Designing a minibinder against a SUKH-4 immunity protein

The target was a SUKH-4 immunity protein from Actinomycetes, or possibly one domain of it.

Target sequence: MNDEQIARDLADRAEIPYPGEWQRPPFRELRLGDRVFALVASDPGLSDIGVDRADGGVWLLPAEGESAQLNTSAAAFTACSKMYAAAAAEAERLAAADVGDDEDEDRGDAFTEYVLERLAAVDPVAVEDENGLWSVAAEELGYSLPL

Starting binder sequence: SEEKEEIVEEMLEELAEIFEEYEEGESHSEFMEELRDLWDKYARRVKDPTIILAIRRLAFDELKELKKRRKQ

The two are predicted to dock like this:
Amino acid sequence: MNDEQIARDLADRAEIPYPGEWQRPPFRELRLGDRVFALVASDPGLSDIGVDRADGGVWLLPAEGESAQLNTSAAAFTACSKMYAAAAAEAERLAAADVGDDEDEDRGDAFTEYVLERLAAVDPVAVEDENGLWSVAAEELGYSLPL
Amino acid sequence: SEEKEEIVEEMLEELAEIFEEYEEGESHSEFMEELRDLWDKYARRVKDPTIILAIRRLAFDELKELKKRRKQ
């Protein structure tokens, strides 16, 4: 995939729970084994988000430790980001309207499951790893709701 | 590595302190702010975001157990 297609697929992304800064073309590259990544976001010294130029997969690329796939494609990443942003806005509305006494429903777990299901419907890869970025983000939204 | 293990232990001790304050009556919004501050504080020291994400998941599992105790 070239830089123009990658940038186009990412153009409509919503803000995500990644602290790095989004990059513009031309993208820097990182080679890991036989994969070549276009670096589309960077948290200097800590990690990058890269798009595999061969298959379009989106990866979290730490400076130290193992890489982890976030999404099957840049388009799927963008769709997940929009889903997450909508869920985050809903969590904020629920928290603002909260009466604080519905403790029998395990409200946080229900909201987390709701977000995970919507992310999986877009791209199951996003939530395969329960310790992955999307899965942890979904859990944080559930547990951001007051008890 | 041995240095990274020590940093993670330090982080887990701070996490335990944050939970103690919450159990003693700290507000939920203040608790969540302290968690976010903890993640940011240790990100540059641990340098492996997958370790940070795993610890964040542990914290949310612990919060789930705390919610169950409060219901009883």

All structures and binding effects described here were predicted by computation, and none should be taken as a laboratory finding.

Round 1 made p.Tyr22His and p.Arg57Asn in the starting binder, which served as the first template, the best design so far. Tyr22, in helix 1, had grazed target Leu147, while Arg57, in helix 3, had formed salt bridges with target Glu130 and Glu139. The variant's predicted affinity came out far behind the template's. No reliable bound arrangement emerged, so there were no contacts to explain the drop, and neither substitution could be singled out.

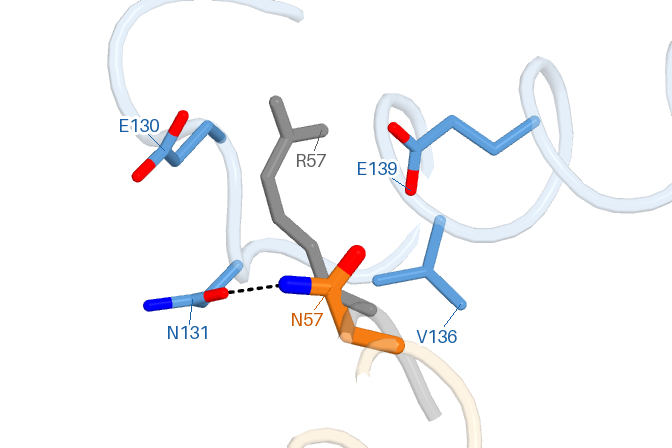
Binder p.Arg57Asn near target Glu130, Asn131 and Glu139, with the old side chain gray, the new one orange and target residues blue. In every panel, a dashed line is a polar contact in that particular model; the text counts only contacts that most of the models share.

Round 2 combined p.Pro49Leu, p.Arg56Lys and p.Arg57Asn in helix 3. Pro49 had rested on target Leu60 and Pro62, Arg56 had touched target Val136 and paired with Glu140, and Arg57 had its salt bridges. Relative to the template, the set seemed in the model to leave complex formation about unchanged, and it was not kept. Leu49 met target Tyr18 and Leu60, Lys56 preserved the arginine's contacts, and Asn57 hydrogen-bonded to target Asn131. Asparagine was thus tolerable here, hinting that the earlier collapse involved His22.

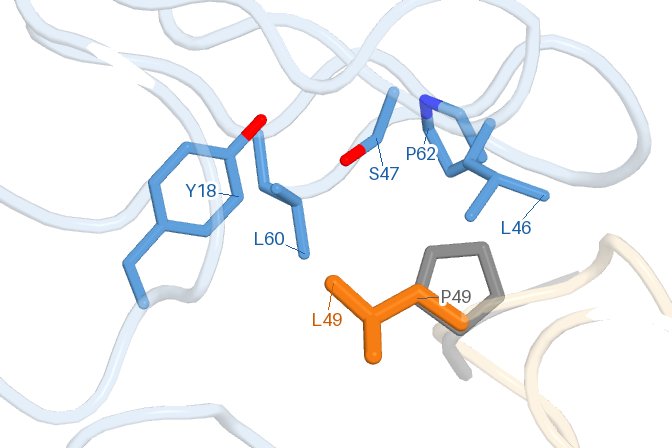
Binder p.Pro49Leu with target Tyr18, Leu60 and Pro62.

Round 3 tested p.Arg70Glu near the end of helix 3, where the arginine had only brushed target Leu147. According to the structural model, binding was essentially unaffected, and the template stood. Glu70 found no lasting partner, which probably explained why reversing the charge mattered so little.

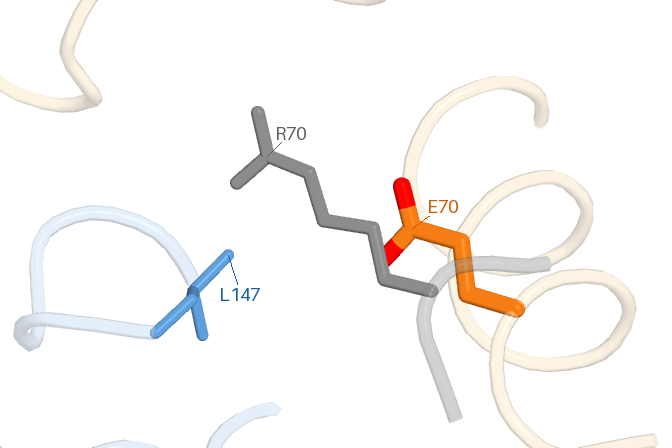
Binder p.Arg70Glu beside target Leu147.

Round 4 paired p.Met32Glu in helix 2 with p.Phe60Ile in helix 3. Met32 had lain against target Tyr143 and Ser144, and Phe60 against target Glu139, Glu140 and Tyr143. The predicted affinity came out ahead, and this variant became the template. Glu32 lay on target Pro146, and Ile60 exchanged Tyr143 for Leu145. Binder Leu35 and Leu63 gained contacts with target Pro146 and Leu145, respectively, although His28 lost some of its hold. The smaller isoleucine may have let the target's hydrophobic tail settle between the helices, but the two substitutions shared the credit.

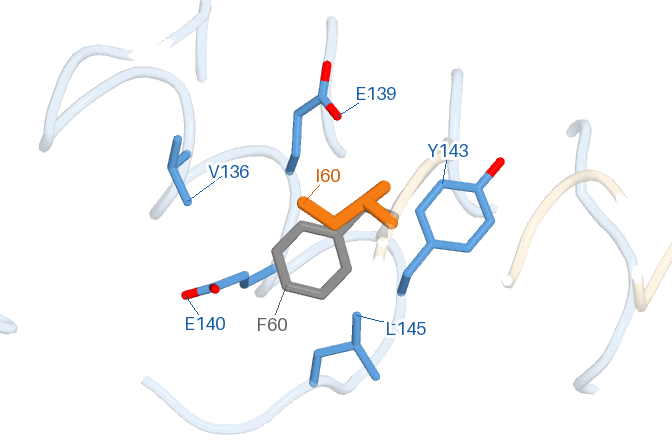
Binder p.Phe60Ile among target Glu139, Glu140, Tyr143 and Leu145.

Round 5 introduced p.Glu32Gln, p.Arg57Tyr and p.Lys68Leu. Glu32 had touched target Pro146, Arg57 had paired with target Glu130 and Glu139, and Lys68, in helix 3, had leaned on target Glu105. The trio seemed to leave predicted complex formation much as it was, and was dropped. Gln32 hydrogen-bonded to the backbone of target Ser144, Tyr57 hydrogen-bonded to Glu130 while still covering Asn131, and Leu68 scarcely reached Glu105. Neutral hydrogen bonds apparently could stand in for the charged side chains at 32 and 57.

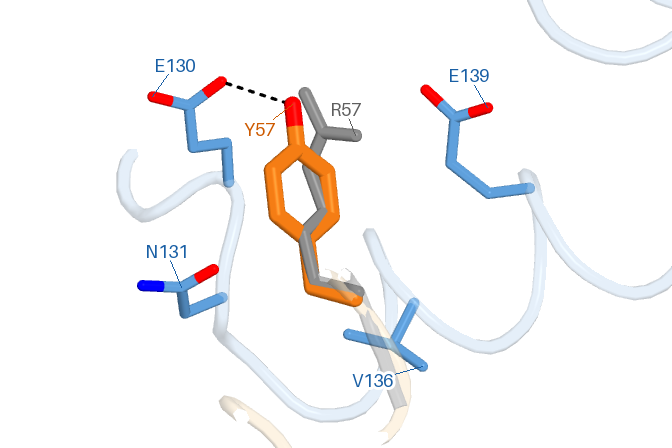
Binder p.Arg57Tyr with target Glu130, Asn131 and Glu139.

Round 6 made p.Glu6Arg in helix 1, at a position with no persistent target contact. In the structural model, binding stayed about level, so the template was retained. Arg6 also lacked a partner, suggesting that added positive charge did little at a distance, even against this acidic target.

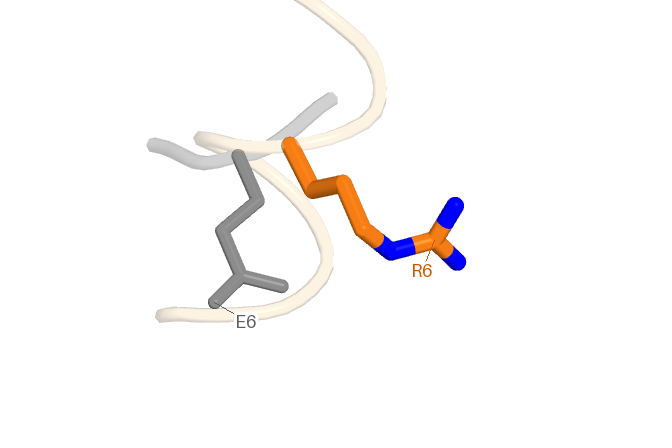
Binder p.Glu6Arg, with no target residue near enough to be drawn.

Round 7 made p.Thr50Asn near the start of helix 3, where threonine had just grazed target Glu66. The variant's computed affinity exceeded the template's, and it became the new template. Asn50 hydrogen-bonded to the backbone of Glu66. As the only substitution, it earned the credit, probably because its amide reached a loop backbone that the shorter, branched threonine could not engage.

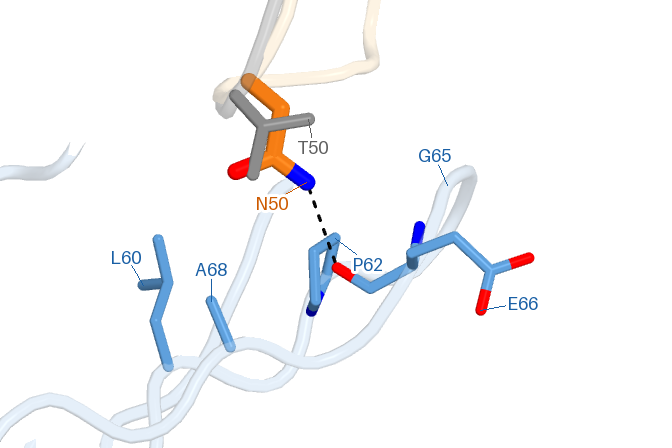
Binder p.Thr50Asn with target Gly65, Glu66 and Ala68.

Round 8 combined p.Asp48Glu, p.Arg56Lys and p.Arg70Lys. Asp48, in the loop before helix 3, had lain against target Glu64. Arg56 had paired with target Glu140 and touched Leu147, while Arg70 had no stable partner. Relative to the template, the set was predicted to disfavor complex formation, and it was discarded. Glu48 touched target Glu64 and Gly65, bringing like charges together, and binder Lys47 lost its salt bridge to Glu64. Lys56 kept Glu140 but traded Leu147 for Val136, and Lys70 remained unengaged. Repulsion at the loop was a plausible cause.

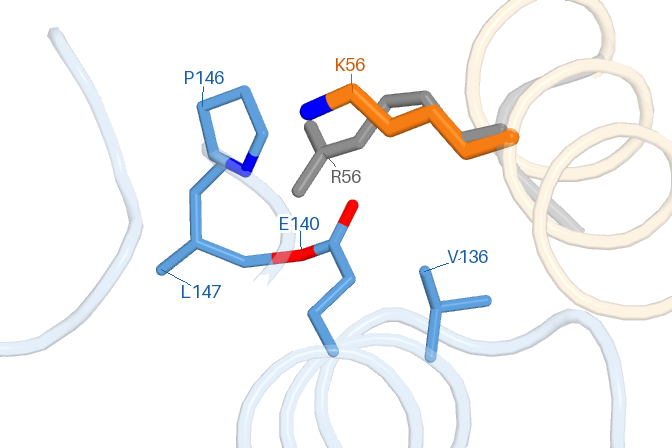
Binder p.Arg56Lys among target Val136, Glu140 and Leu147.

Round 9 applied only p.Asp48Glu and p.Arg56Lys, again replacing the residues that touched target Glu64 and target Glu140 and Leu147, respectively. According to the structural model, binding decreased, and the template stayed. Glu48 again crowded Glu64 and the Lys47 salt bridge vanished, although binder Trp39 gained a hydrogen bond to the backbone of target Pro146. The decline therefore did not require Lys70. Since Lys56 had been tolerated in round 2, the longer acid at 48 was the likelier cause, though it was never tested alone.

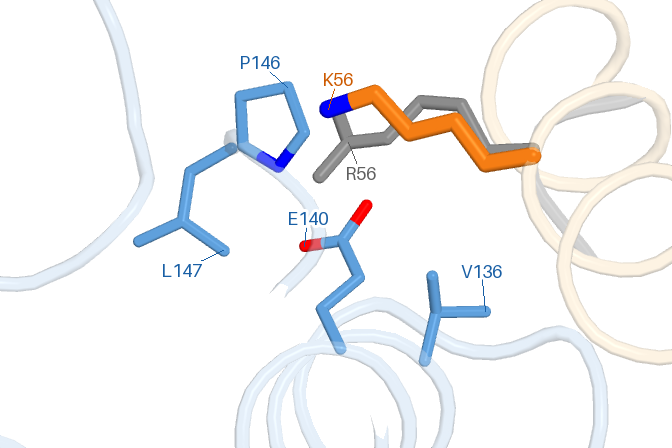
Binder p.Arg56Lys with target Val136, Glu140, Pro146 and Leu147.

Round 10 returned to p.Glu6Arg on the current template, where Glu6 still made no regular contact. The predicted affinity came out even, and the substitution was left behind. Arg6 again found no partner, consistent with a position outside the interface.

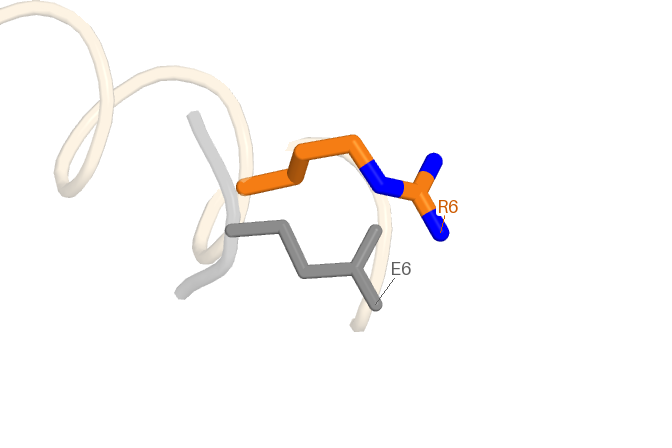
Binder p.Glu6Arg, shown without target residues because none lies close enough.

Round 11 made p.Glu32Arg and p.Leu35Trp in helix 2, where both original residues had rested on target Pro146. The pair seemed to disfavor complex formation in the model and was not adopted. Arg32 lay against target Ser144 and Leu145, and Trp35 against Leu145. Binder Ile60 lost Leu145, and Lys47 lost its salt bridge with target Glu64. The bulkier side chains may have displaced the target's tail, but their effects could not be separated.

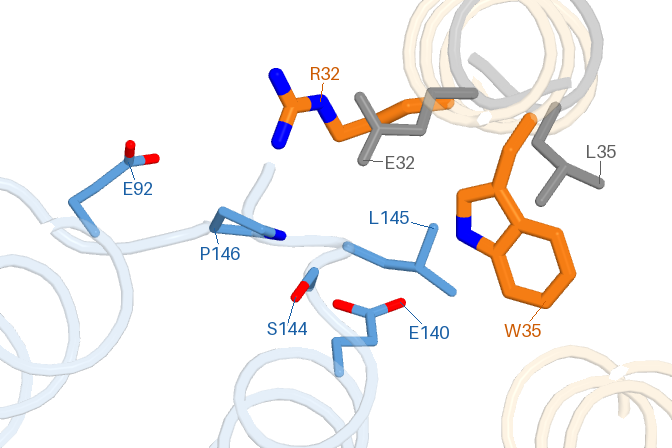
Binder p.Glu32Arg and p.Leu35Trp near target Ser144, Leu145 and Pro146.

Round 12 introduced p.Ile60Lys and p.Lys64Phe in helix 3. Ile60 had nestled against target Glu139, Glu140 and Leu145, while Lys64 had formed salt bridges with target Asp109 and Glu139 and lain along Tyr143. According to the structural model, binding fell sharply, and the template was kept. No trustworthy complex was obtained, so any explanation was conjecture. The pair put a charge at a hydrophobic packing position and removed one from beside target acids, and either could have been costly.

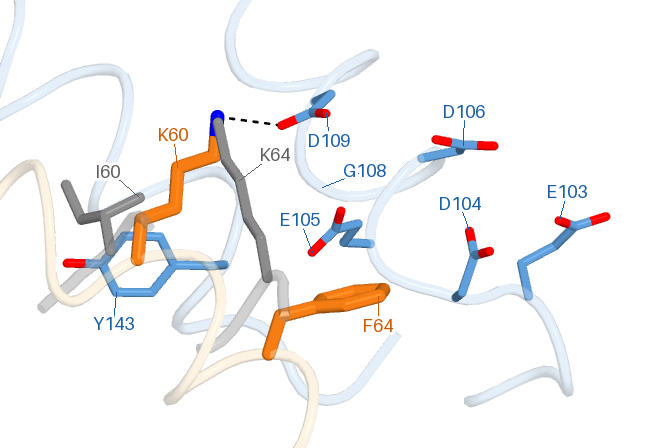
Binder p.Ile60Lys and p.Lys64Phe near target Glu105, Asp109 and Tyr143.

Round 13 combined p.Lys47His, p.Arg57Lys and p.Lys71Arg. Lys47, in the loop, had touched target Leu46 and paired with Glu64. Arg57 had bridged target Glu130 and Glu139, and Lys71, at the end of helix 3, had touched target Glu105. The predicted affinity came out behind the template's, and the variant was set aside. His47 retained only Leu46, Lys57 held only Glu139, and Arg71 stayed on Glu105. Because position 57 had already tolerated losing its salt bridges, the lost link to Glu64 seemed the stronger explanation.

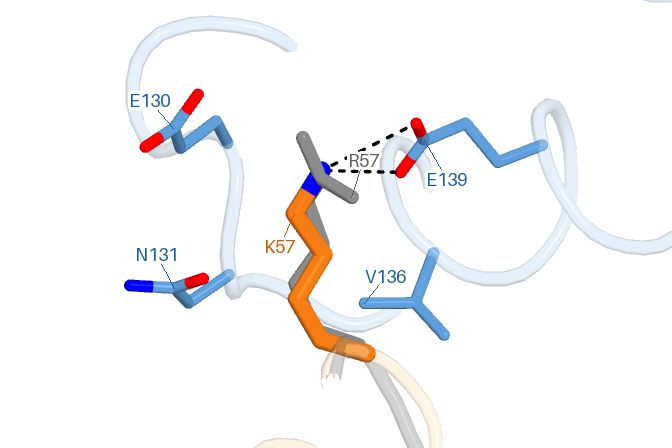
Binder p.Arg57Lys with target Glu130, Val136 and Glu139.

Round 14 made p.Asp48Asn and p.Pro49Phe. Asp48 had touched target Glu64, and Pro49 target Leu60 and Pro62. Relative to the template, the pair was predicted to disfavor complex formation, and it was not kept. Asn48 hydrogen-bonded to the Glu64 backbone, and Phe49 spread over target Tyr18, Pro19, Leu46 and Leu60. However, binder Arg44 and Lys47 both lost Leu46, and Arg44 lost its hydrogen bond to the backbone of target Pro44. The large ring may have made its contacts at its neighbors' expense, though Asn48 could also have contributed.

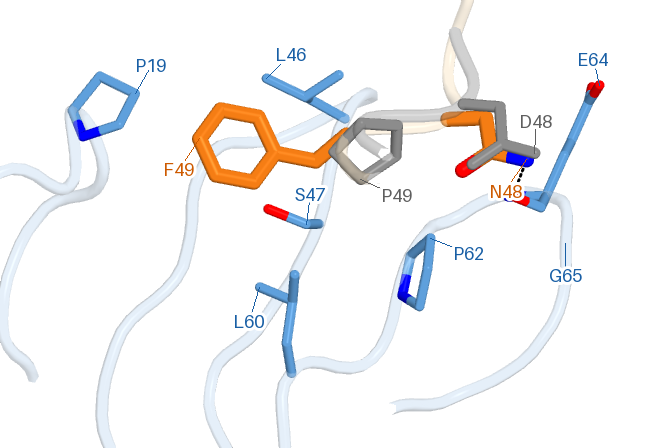
Binder p.Asp48Asn and p.Pro49Phe with target Pro19, Leu46, Leu60 and Glu64.

Round 15 paired p.Phe31Trp in helix 2 with p.Lys47Arg. Phe31 had rested on target Leu145, and Lys47 had touched target Leu46 and formed a salt bridge with Glu64. The structural model showed binding about unchanged, so the template remained. Both new residues reproduced the old contacts, which suggested that either aromatic ring suited position 31 and either long, basic side chain suited 47.

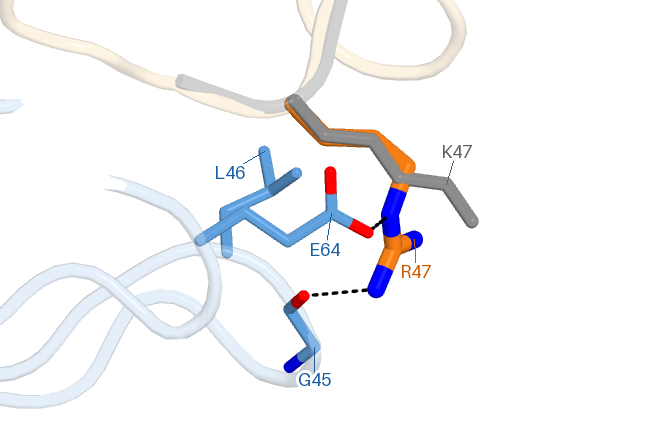
Binder p.Lys47Arg with target Gly45, Leu46 and Glu64.

Round 16 introduced p.Phe19Leu, p.Pro49Ile and p.Lys67Arg. Phe19, in helix 1, had no sustained target contact, Pro49 had sat on target Leu60 and Pro62, and Lys67, in helix 3, had touched target Glu105 and Tyr143. The predicted affinity came out ahead, and all three were carried forward. Ile49 kept the proline's partners and added target Leu46 and Ser47, Arg67 moved to target Glu103, and Leu19 stayed off the interface. Binder Lys47 gained a backbone hydrogen bond with target Glu64, although it and Arg44 lost Leu46. Isoleucine may have fitted this patch better than leucine or phenylalanine, neither of which retained Pro62, but its contribution was not isolated.

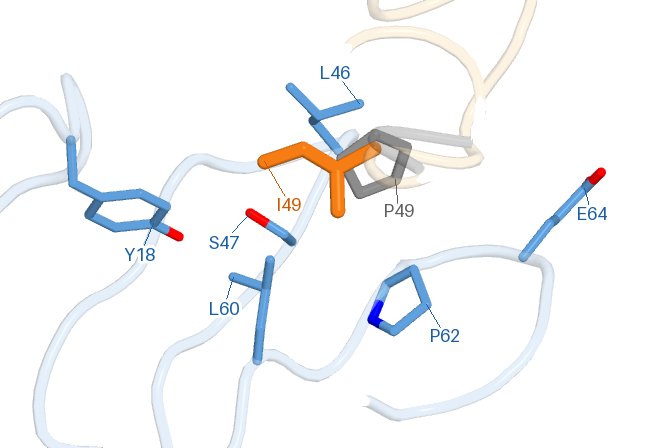
Binder p.Pro49Ile among target Leu46, Ser47, Leu60 and Pro62.

That variant was the best overall, with a confidently modelled interface and predicted binding far above that of the starting binder. It carried p.Phe19Leu, p.Met32Glu, p.Pro49Ile, p.Thr50Asn, p.Phe60Ile and p.Lys67Arg.

Final binder sequence: SEEKEEIVEEMLEELAEILEEYEEGESHSEFEEELRDLWDKYARRVKDINIILAIRRLAIDELKELRKRRKQ

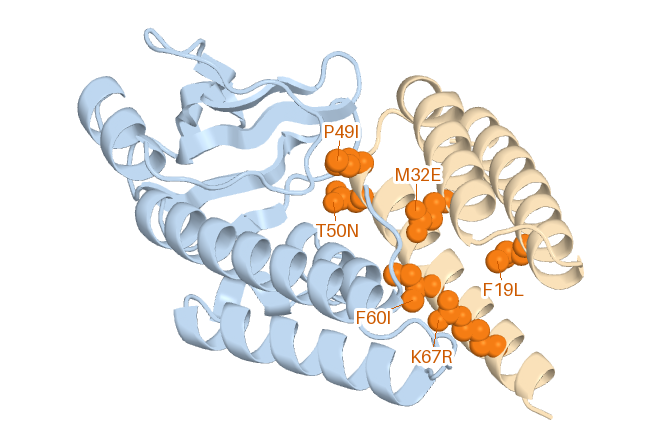
The whole final complex, with the target pale blue, the binder pale orange and side chains that differ from the start as orange spheres.

The predictions favored a binder that gripped the target mainly through helix 3, supported by helix 2 and the connecting loop. They favored compact hydrophobic side chains at binder 49, against target Leu46, Leu60 and Pro62, and at binder 60, beside target Tyr143. Binder Leu53 covered target Leu133 and Val136, while Phe31, Leu35 and Leu63 gathered around target Leu145. The one gain traced to a single substitution came from an amide at binder 50, bonded to the backbone of target Glu66.

Basic residues were favored where they reached target acids: binder Arg44 at Asp43, Lys47 near Glu64, Arg56 at Glu140, Lys64 at Asp109, and the end of helix 3 at Glu103 and Glu105. Binder 57 also accepted neutral hydrogen-bonding residues. With the caution that each was tested only in combination, the predictions argued against histidine at binder 22 or 47, glutamate at 48, phenylalanine at 49, added bulk at 32 and 35, and lysine at 60 together with phenylalanine at 64.